Mutations at the interface of a minibinder with the molybdopterin synthase sulfur carrier subunit

The starting design is a helical minibinder of 83 residues. It lays one helix across the strands of its target, the molybdopterin synthase sulfur carrier subunit, and holds the target's C-terminal tail alongside.

Target sequence: MFLHCKLIMNSSGCRSSEVKGNTVRTCDREECVYSRAAFMKSEVLVLYFAKSAELTGIKSETISVQSELSTLQLWQELEKLHPKLSAVRDQVVLAVRQEYVSLGDQRVILRDGDEVAIIPPLSGG

Starting design: SSEREMLLELLEYIIRNAGIDEEELRELIRRLRNGEEVSLEEIINAVKRIKSKEVKERLRRAARKAKPQIRVLLRIIIKRIEQ

Predicted complex (target, then binder):
């Protein structure tokens, strides 16, 4: 469980970080990567399809979101930006990097330039 | 509808840009143009019936050139037919 970590690089490659007001020194890349993922943001391209594009009024946008979050948290961020998306919450499938993800407690790690797709049922007639 | 237009664009892209010109895909286009209901799932199933490793590679190549929405749908199709 990592609450907060600021990366402070120095000439030796060791750094100090802060967790809940406590300063910790770390040279461990594994801890740094984990802490950075938990609190860092990534710019992702969100793609809206069909009804979801109608509800948002746009086909795509770049947003800044927490780099590691649950798929439900990701959806909730999108609902905050576009409240009308609530109309299709129970119908859509999310895809991260072209892979379907279950909406819920599943964790995803997002990187700059990743694509997140909001895909409602696609049927035409 | 925007769903119909998206599915038409996807099918036309598969035929023209992936070079997968199958009668079953053209029939889906005709159904959409006639106002009949066609789903993404039907398109996936139609592509799955084309049993060829070349189909997947052609779709991968075409997906690299596609606009974002079409690229995503093509990659979903590819993953579904790899099962």
């Amino acid at each position: 469980m990592f609450l907060h970590c600021k990366l402070i690089m120095n000439s030796s490659g060791c750094r100090s970080s802060e967790v809940k007001g406590n300063t910790v020194r770390t040279c461990d890349r594994e801890e740094c990567v984990y802490s950075r993922a938990a609190f860092m943001k990534s710019e992702v391209l969100v793609l809206y399809f069909a009804k979801s594009a109608e509800l948002t009024g746009i086909k795509s946008e770049t947003i800044s979101v927490q780099s590691e979050l649950s798929t439900l948290q990701l959806w909730q961020e999108l609902e905050k930006l576009h409240p009308k998306l609530s109309a299709v919450r129970d119908q859509v499938v999310l895809a991260v990097r072209q892979e379907y993800v279950s909406l819920g407690d599943q964790r995803v790690i997002l990187r700059d330039g990743d694509e997140v797709a909001i895909i409602p049922p696609l049927s035409g007639g | 509808s925007s769903e119909r237009e998206m599915l038409l664009e996807l099918l036309e892209y598969i035929i023209r840009n992936a070079g997968i010109d199958e009668e079953e895909l053209r029939e889906l286009i005709r159904r959409l143009r006639n106002g009949e209901e066609v789903s993404l799932e039907e398109i996936i199933n139609a592509v799955k019936r084309i049993k060829s490793k070349e189909v997947k590679e052609r779709l991968r190549r075409a997906a690299r050139k596609a606009k974002p929405q079409i690229r995503v749908l093509l990659r979903i199709i590819i993953k579904r037919i790899e099962q």

All structures and outcomes described here are computed predictions, and none has been tested experimentally.

On binder helix 5, P68, Q69, V72 and L73 cover target L47 and F49, while R75 and I76 meet target Q98 and Y100. Binder R71 and K79 form salt bridges with target E115 and E99. The target's tail, L122 to G124, lies against binder E3, R4, L7, L32, E37, V38 and L40. Each variant is made from, and compared with, the best design so far, called the template.

1. R71P/R75K is predicted to bind much worse. In the template, R71 pairs with target E115 and R75 rests on target Q98, but the variant cannot be placed reliably. Proline removes a charge and tends to break helices, so it may disturb helix 5, although its effect is not separable from that of R75K.

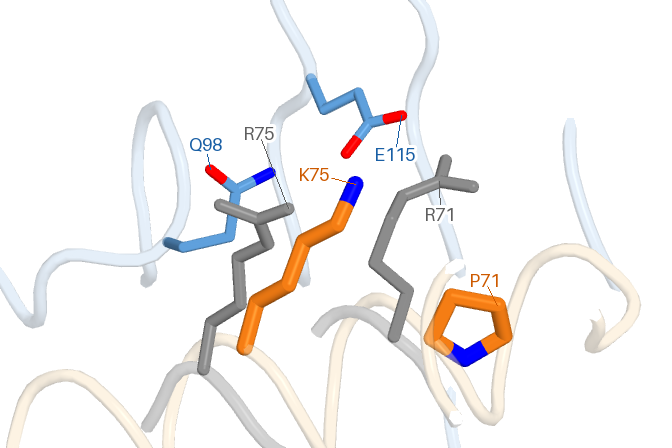
R71P and R75K near target E115 and Q98, with old side chains in gray, new ones in orange and target residues in blue. In every panel, a dashed line is a polar contact in that particular model; the description keeps to bonds found in a majority of the models.

2. With E3L/E36F/E37R, the modelled interaction gets weaker. L3 keeps target A50 and trades target L122 for P120, R37 moves to target G125, and F36 finds no lasting partner. Binder L7 and L32 both release the tail, which may outweigh gains elsewhere.

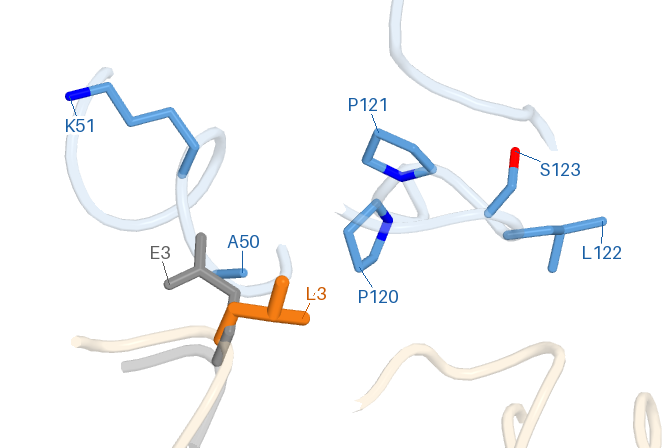
E3L beside target A50, P120 and L122.

3. E37D/L73F is computed to be strongly unfavorable. The original E37 touches target S123 and G124, and L73 sits against target F49 and L122. A ring at 73 may fit poorly there, but no dependable pose emerges to show it.

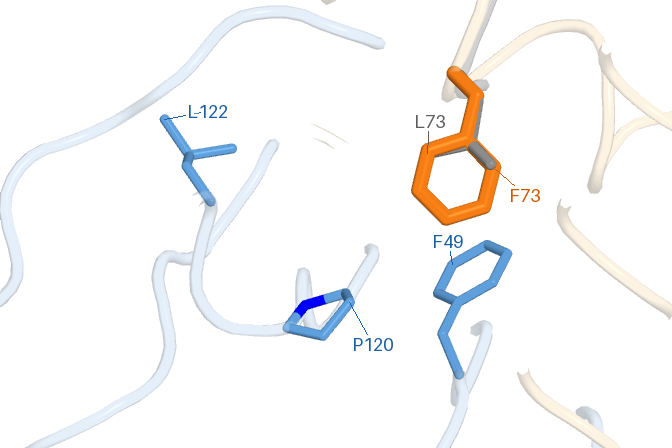
L73F with target F49, P120 and L122.

4. R71D/I76F is predicted to be highly deleterious. Aspartate puts a negative charge where arginine pairs with target E115, and phenylalanine adds bulk beside target Y100. Repulsion and crowding are both plausible, though the variant's placement is uncertain.

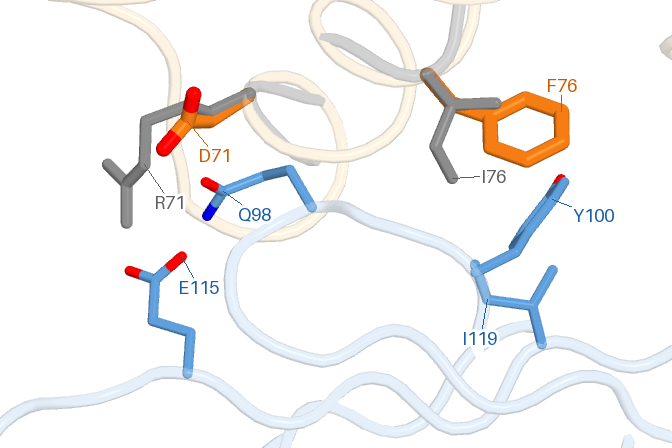
R71D and I76F, laid onto the template's pose, near target E115 and Y100.

5. For I14M/N45E/Q69L, predicted binding is much worse, and no clear pose results. I14 and N45 have no steady contact with the target, whereas Q69 hydrogen-bonds to the backbone of target Y48 and K59. A leucine side chain cannot make those bonds, which suggests a cause without isolating it.

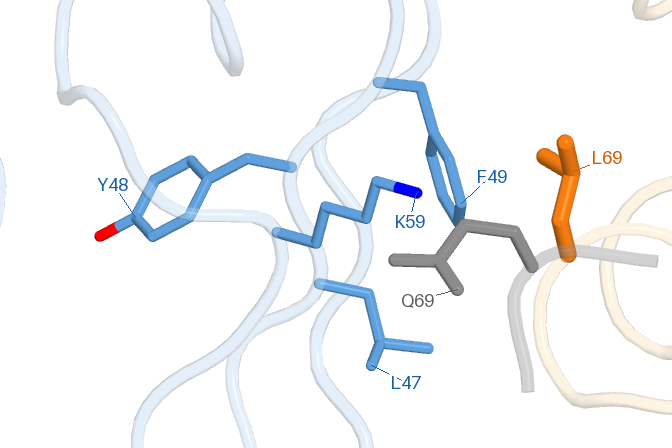
Q69L among target Y48, F49 and K59.

6. E3V/I76L weakens the modelled interaction. V3 touches more of the tail, and L76 stays on target Y100. However, binder S2 loses its hydrogen bond to target E54, and binder L7 and L32 leave target L122 and G124. The added packing apparently does not compensate.

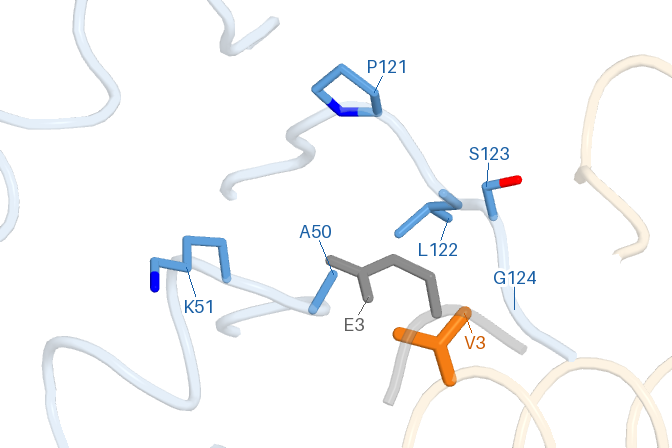
E3V next to target A50, L122, S123 and G124.

7. L32Y/E37N is computed to be unfavorable. Y32 lacks the leucine's contact with target G124, and N37 keeps target G124 but not S123. The backbone hydrogen bond from binder V38 to target G124 also disappears, suggesting a looser hold on the tail.

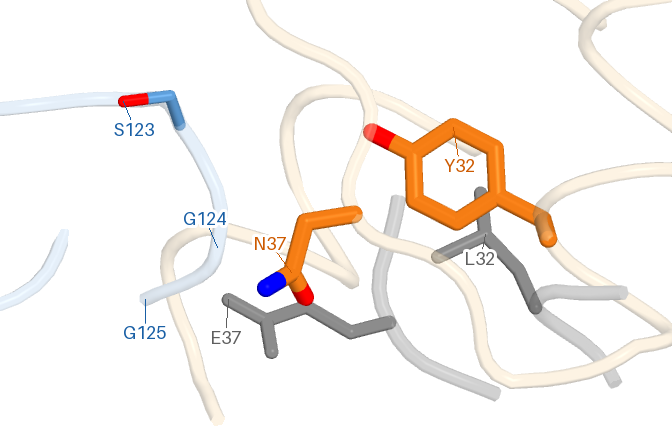
L32Y and E37N by target S123, G124 and G125.

8. The modelled interaction gets much weaker with S2V/K79M. Valine lacks the hydroxyl that bonds to target E54 and only grazes that residue. M79 lies against target E99 and Y100 but cannot form the lysine's salt bridge. Either lost polar interaction could matter.

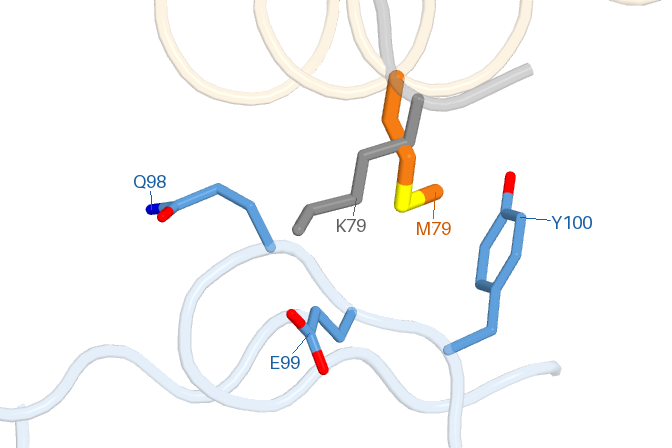
K79M with target Q98, E99 and Y100.

9. E23P/I76L/K79R is predicted to bind worse. L76 still meets target Y100, and R79 keeps the salt bridge to target E99 while leaving target Q98. These small changes explain little. P23, which has no steady target contact, may destabilize binder helix 2.

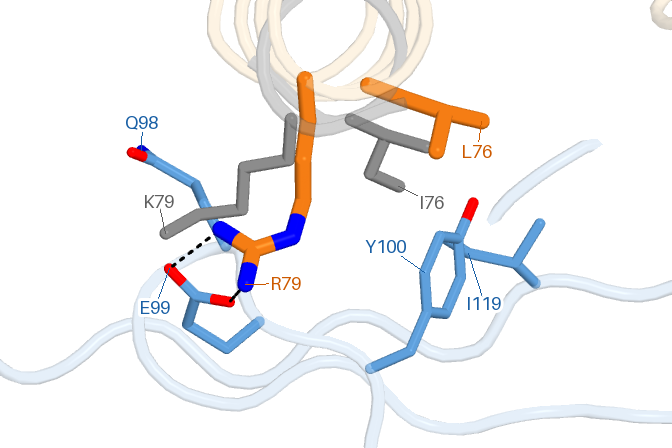
I76L and K79R facing target Q98, E99 and Y100.

10. P68L/R71K is computed to be very unfavorable. It replaces the proline on target L47 and the arginine paired with target E115, leaving no reliable pose. Keeping a positive charge at 71 is not enough in this combination, though either mutation could be responsible.

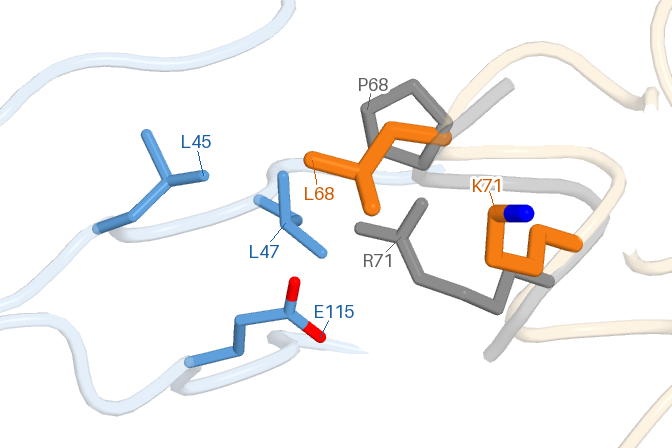
P68L and R71K near target L45, L47 and E115.

11. E36Q/L73K is predicted to be strongly deleterious. E36 only brushes the tail, whereas L73 lies against the hydrophobic target residues F49 and L122. The variant has no trustworthy pose, but burying a lysine charge there is a likely cost.

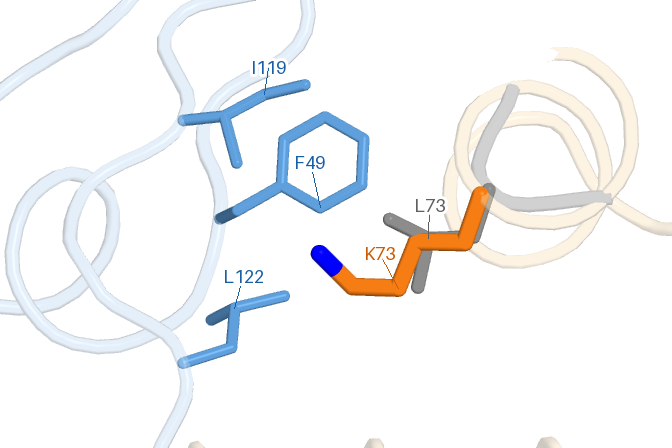
L73K, laid onto the template's pose, beside target F49, I119 and L122.

12. With E3D/V38E, the design is predicted to bind much worse. The shorter D3 leaves target A50, while E38 retains the backbone hydrogen bond to target G124. Binder Q69 also loses its bond to target Y48, hinting at a disturbance that reaches helix 5. The starting design remains the template.

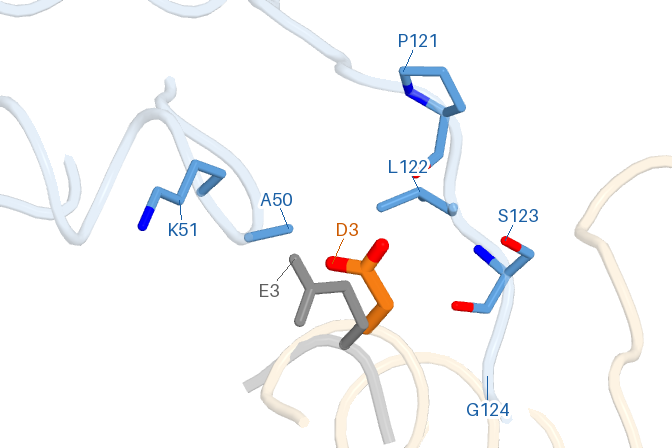
E3D with target A50, L122 and S123.

13. V72F/I76L/K79R is predicted to bind better and becomes the template. Where valine touches only target F49, F72 reaches target L47, F49, A95, Q98, E115 and A117. L76 adds target Q98 and R79 keeps the salt bridge to target E99, although binder L73 leaves target L122. Because I76L/K79R also occurs in variant 9, the likeliest source of the gain is the ring filling space over the strands. The proline in that variant prevents a clean comparison.

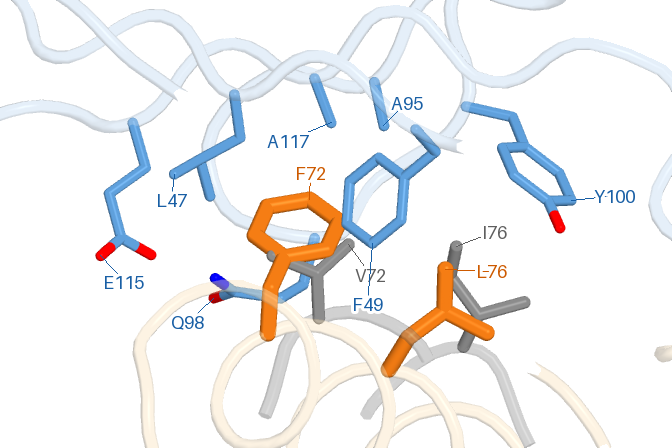
V72F and I76L against target L47, F49, A95, Q98, Y100 and A117.

14. P68R/R80M is predicted to be beneficial, and both mutations are carried forward. In the template, P68 and R80 only skim target L47 and Y100. R68 now lies along target L45 and L47, and M80 settles on target Y100, while binder R4 leaves target G124. The arginine's aliphatic stem and the flexible methionine may both suit these largely nonpolar surfaces.

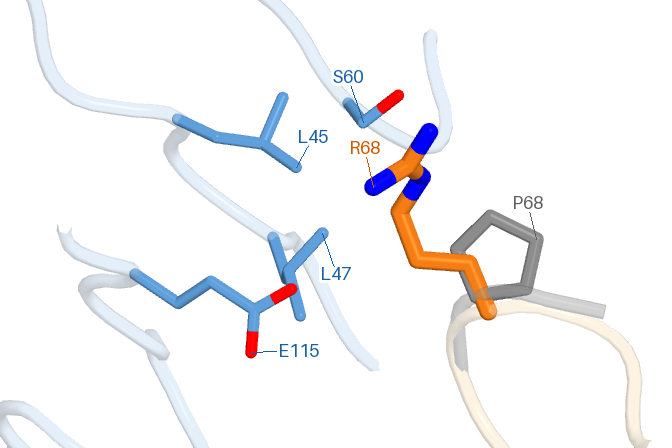
P68R alongside target L45, L47 and S60.

15. L7H/I44L/L76W makes the modelled interaction much weaker. H7 loses the leucine's contacts with target L122 and S123, and L44 has no steady partner. W76 reaches target L122 as well as Q98 and Y100, but the binder shifts, with M80 leaving target Y100 and E3 leaving target A50 and L122. The bulky indole, the more polar histidine or both may unseat it.

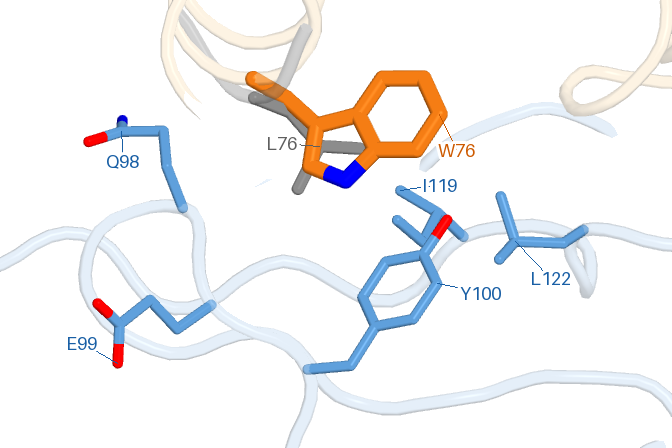
L76W among target Q98, Y100 and L122.

16. L32Q/G35V/R75Y is computed to be unfavorable. Y75 rests on target Q98 as the arginine does, but Q32 gives up target G124, and V35 loses the glycine's faint contact with target G125. Other tail contacts are both gained and lost, so no single cause stands out.

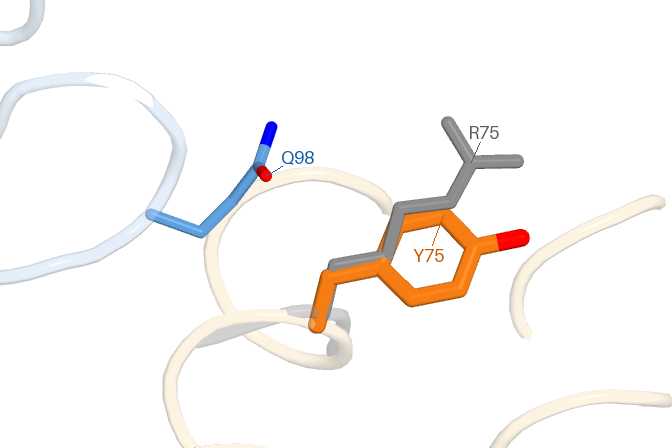
R75Y beside target Q98.

17. With L40M/E41G, the modelled interaction gets stronger, and the variant becomes the template. The backbone hydrogen bond to target L122 passes from L40 to G41, leaving M40 in only light contact. Binder S39 gains a hydrogen bond to the backbone of target L122, and binder M80 packs against that residue as binder E3 leaves it. Glycine may let the tail approach more closely, but neither mutation is tested alone.

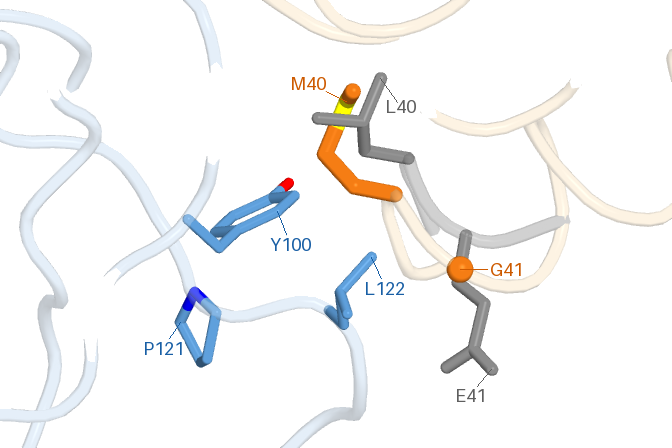
L40M and E41G near target Y100, P121 and L122.

The best design is variant 17, which carries L40M/E41G/P68R/V72F/I76L/K79R/R80M. It is predicted to bind much better than the starting design, and its interface is modelled with confidence.

Final design: SSEREMLLELLEYIIRNAGIDEEELRELIRRLRNGEEVSMGEIINAVKRIKSKEVKERLRRAARKAKRQIRFLLRLIIRMIEQ

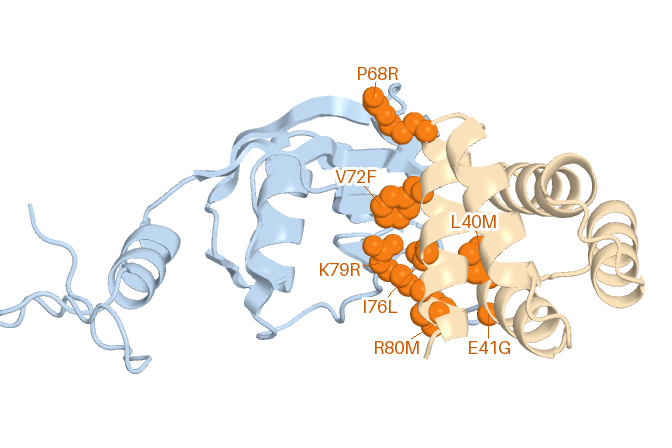
The final complex, with the target in pale blue, the binder in pale orange and side chains that differ from the start as orange spheres.

The predictions favor a binder whose helix 5 covers the target's strands with well-fitted nonpolar side chains. These are an aromatic ring at 72 over target L47, F49, A95 and A117, leucine at 73 on target F49, and leucine at 76 and methionine at 80 around target Y100. Long polar side chains border this patch. In the final model, Q69 bonds to the backbone of target Y48 and K59, R68 to target S60, and R79 to target R97 and Q98. On helix 1, S2 supplies a hydroxyl for target E54. The target's tail is held through its backbone at L122 by the small binder residues S39 and G41.

The predictions disfavor variants that remove the hydrogen-bonding side chains at 2 or 69, place lysine or phenylalanine at 73, put a large ring at 76, introduce proline into a helix, or replace L7 or L32 with more polar residues. Every variant that replaces R71 is also predicted to bind much worse, so arginine is the safer choice there, even though its salt bridge is not among the final contacts. Since all mutations are tested in combination, these preferences for individual positions remain inferences.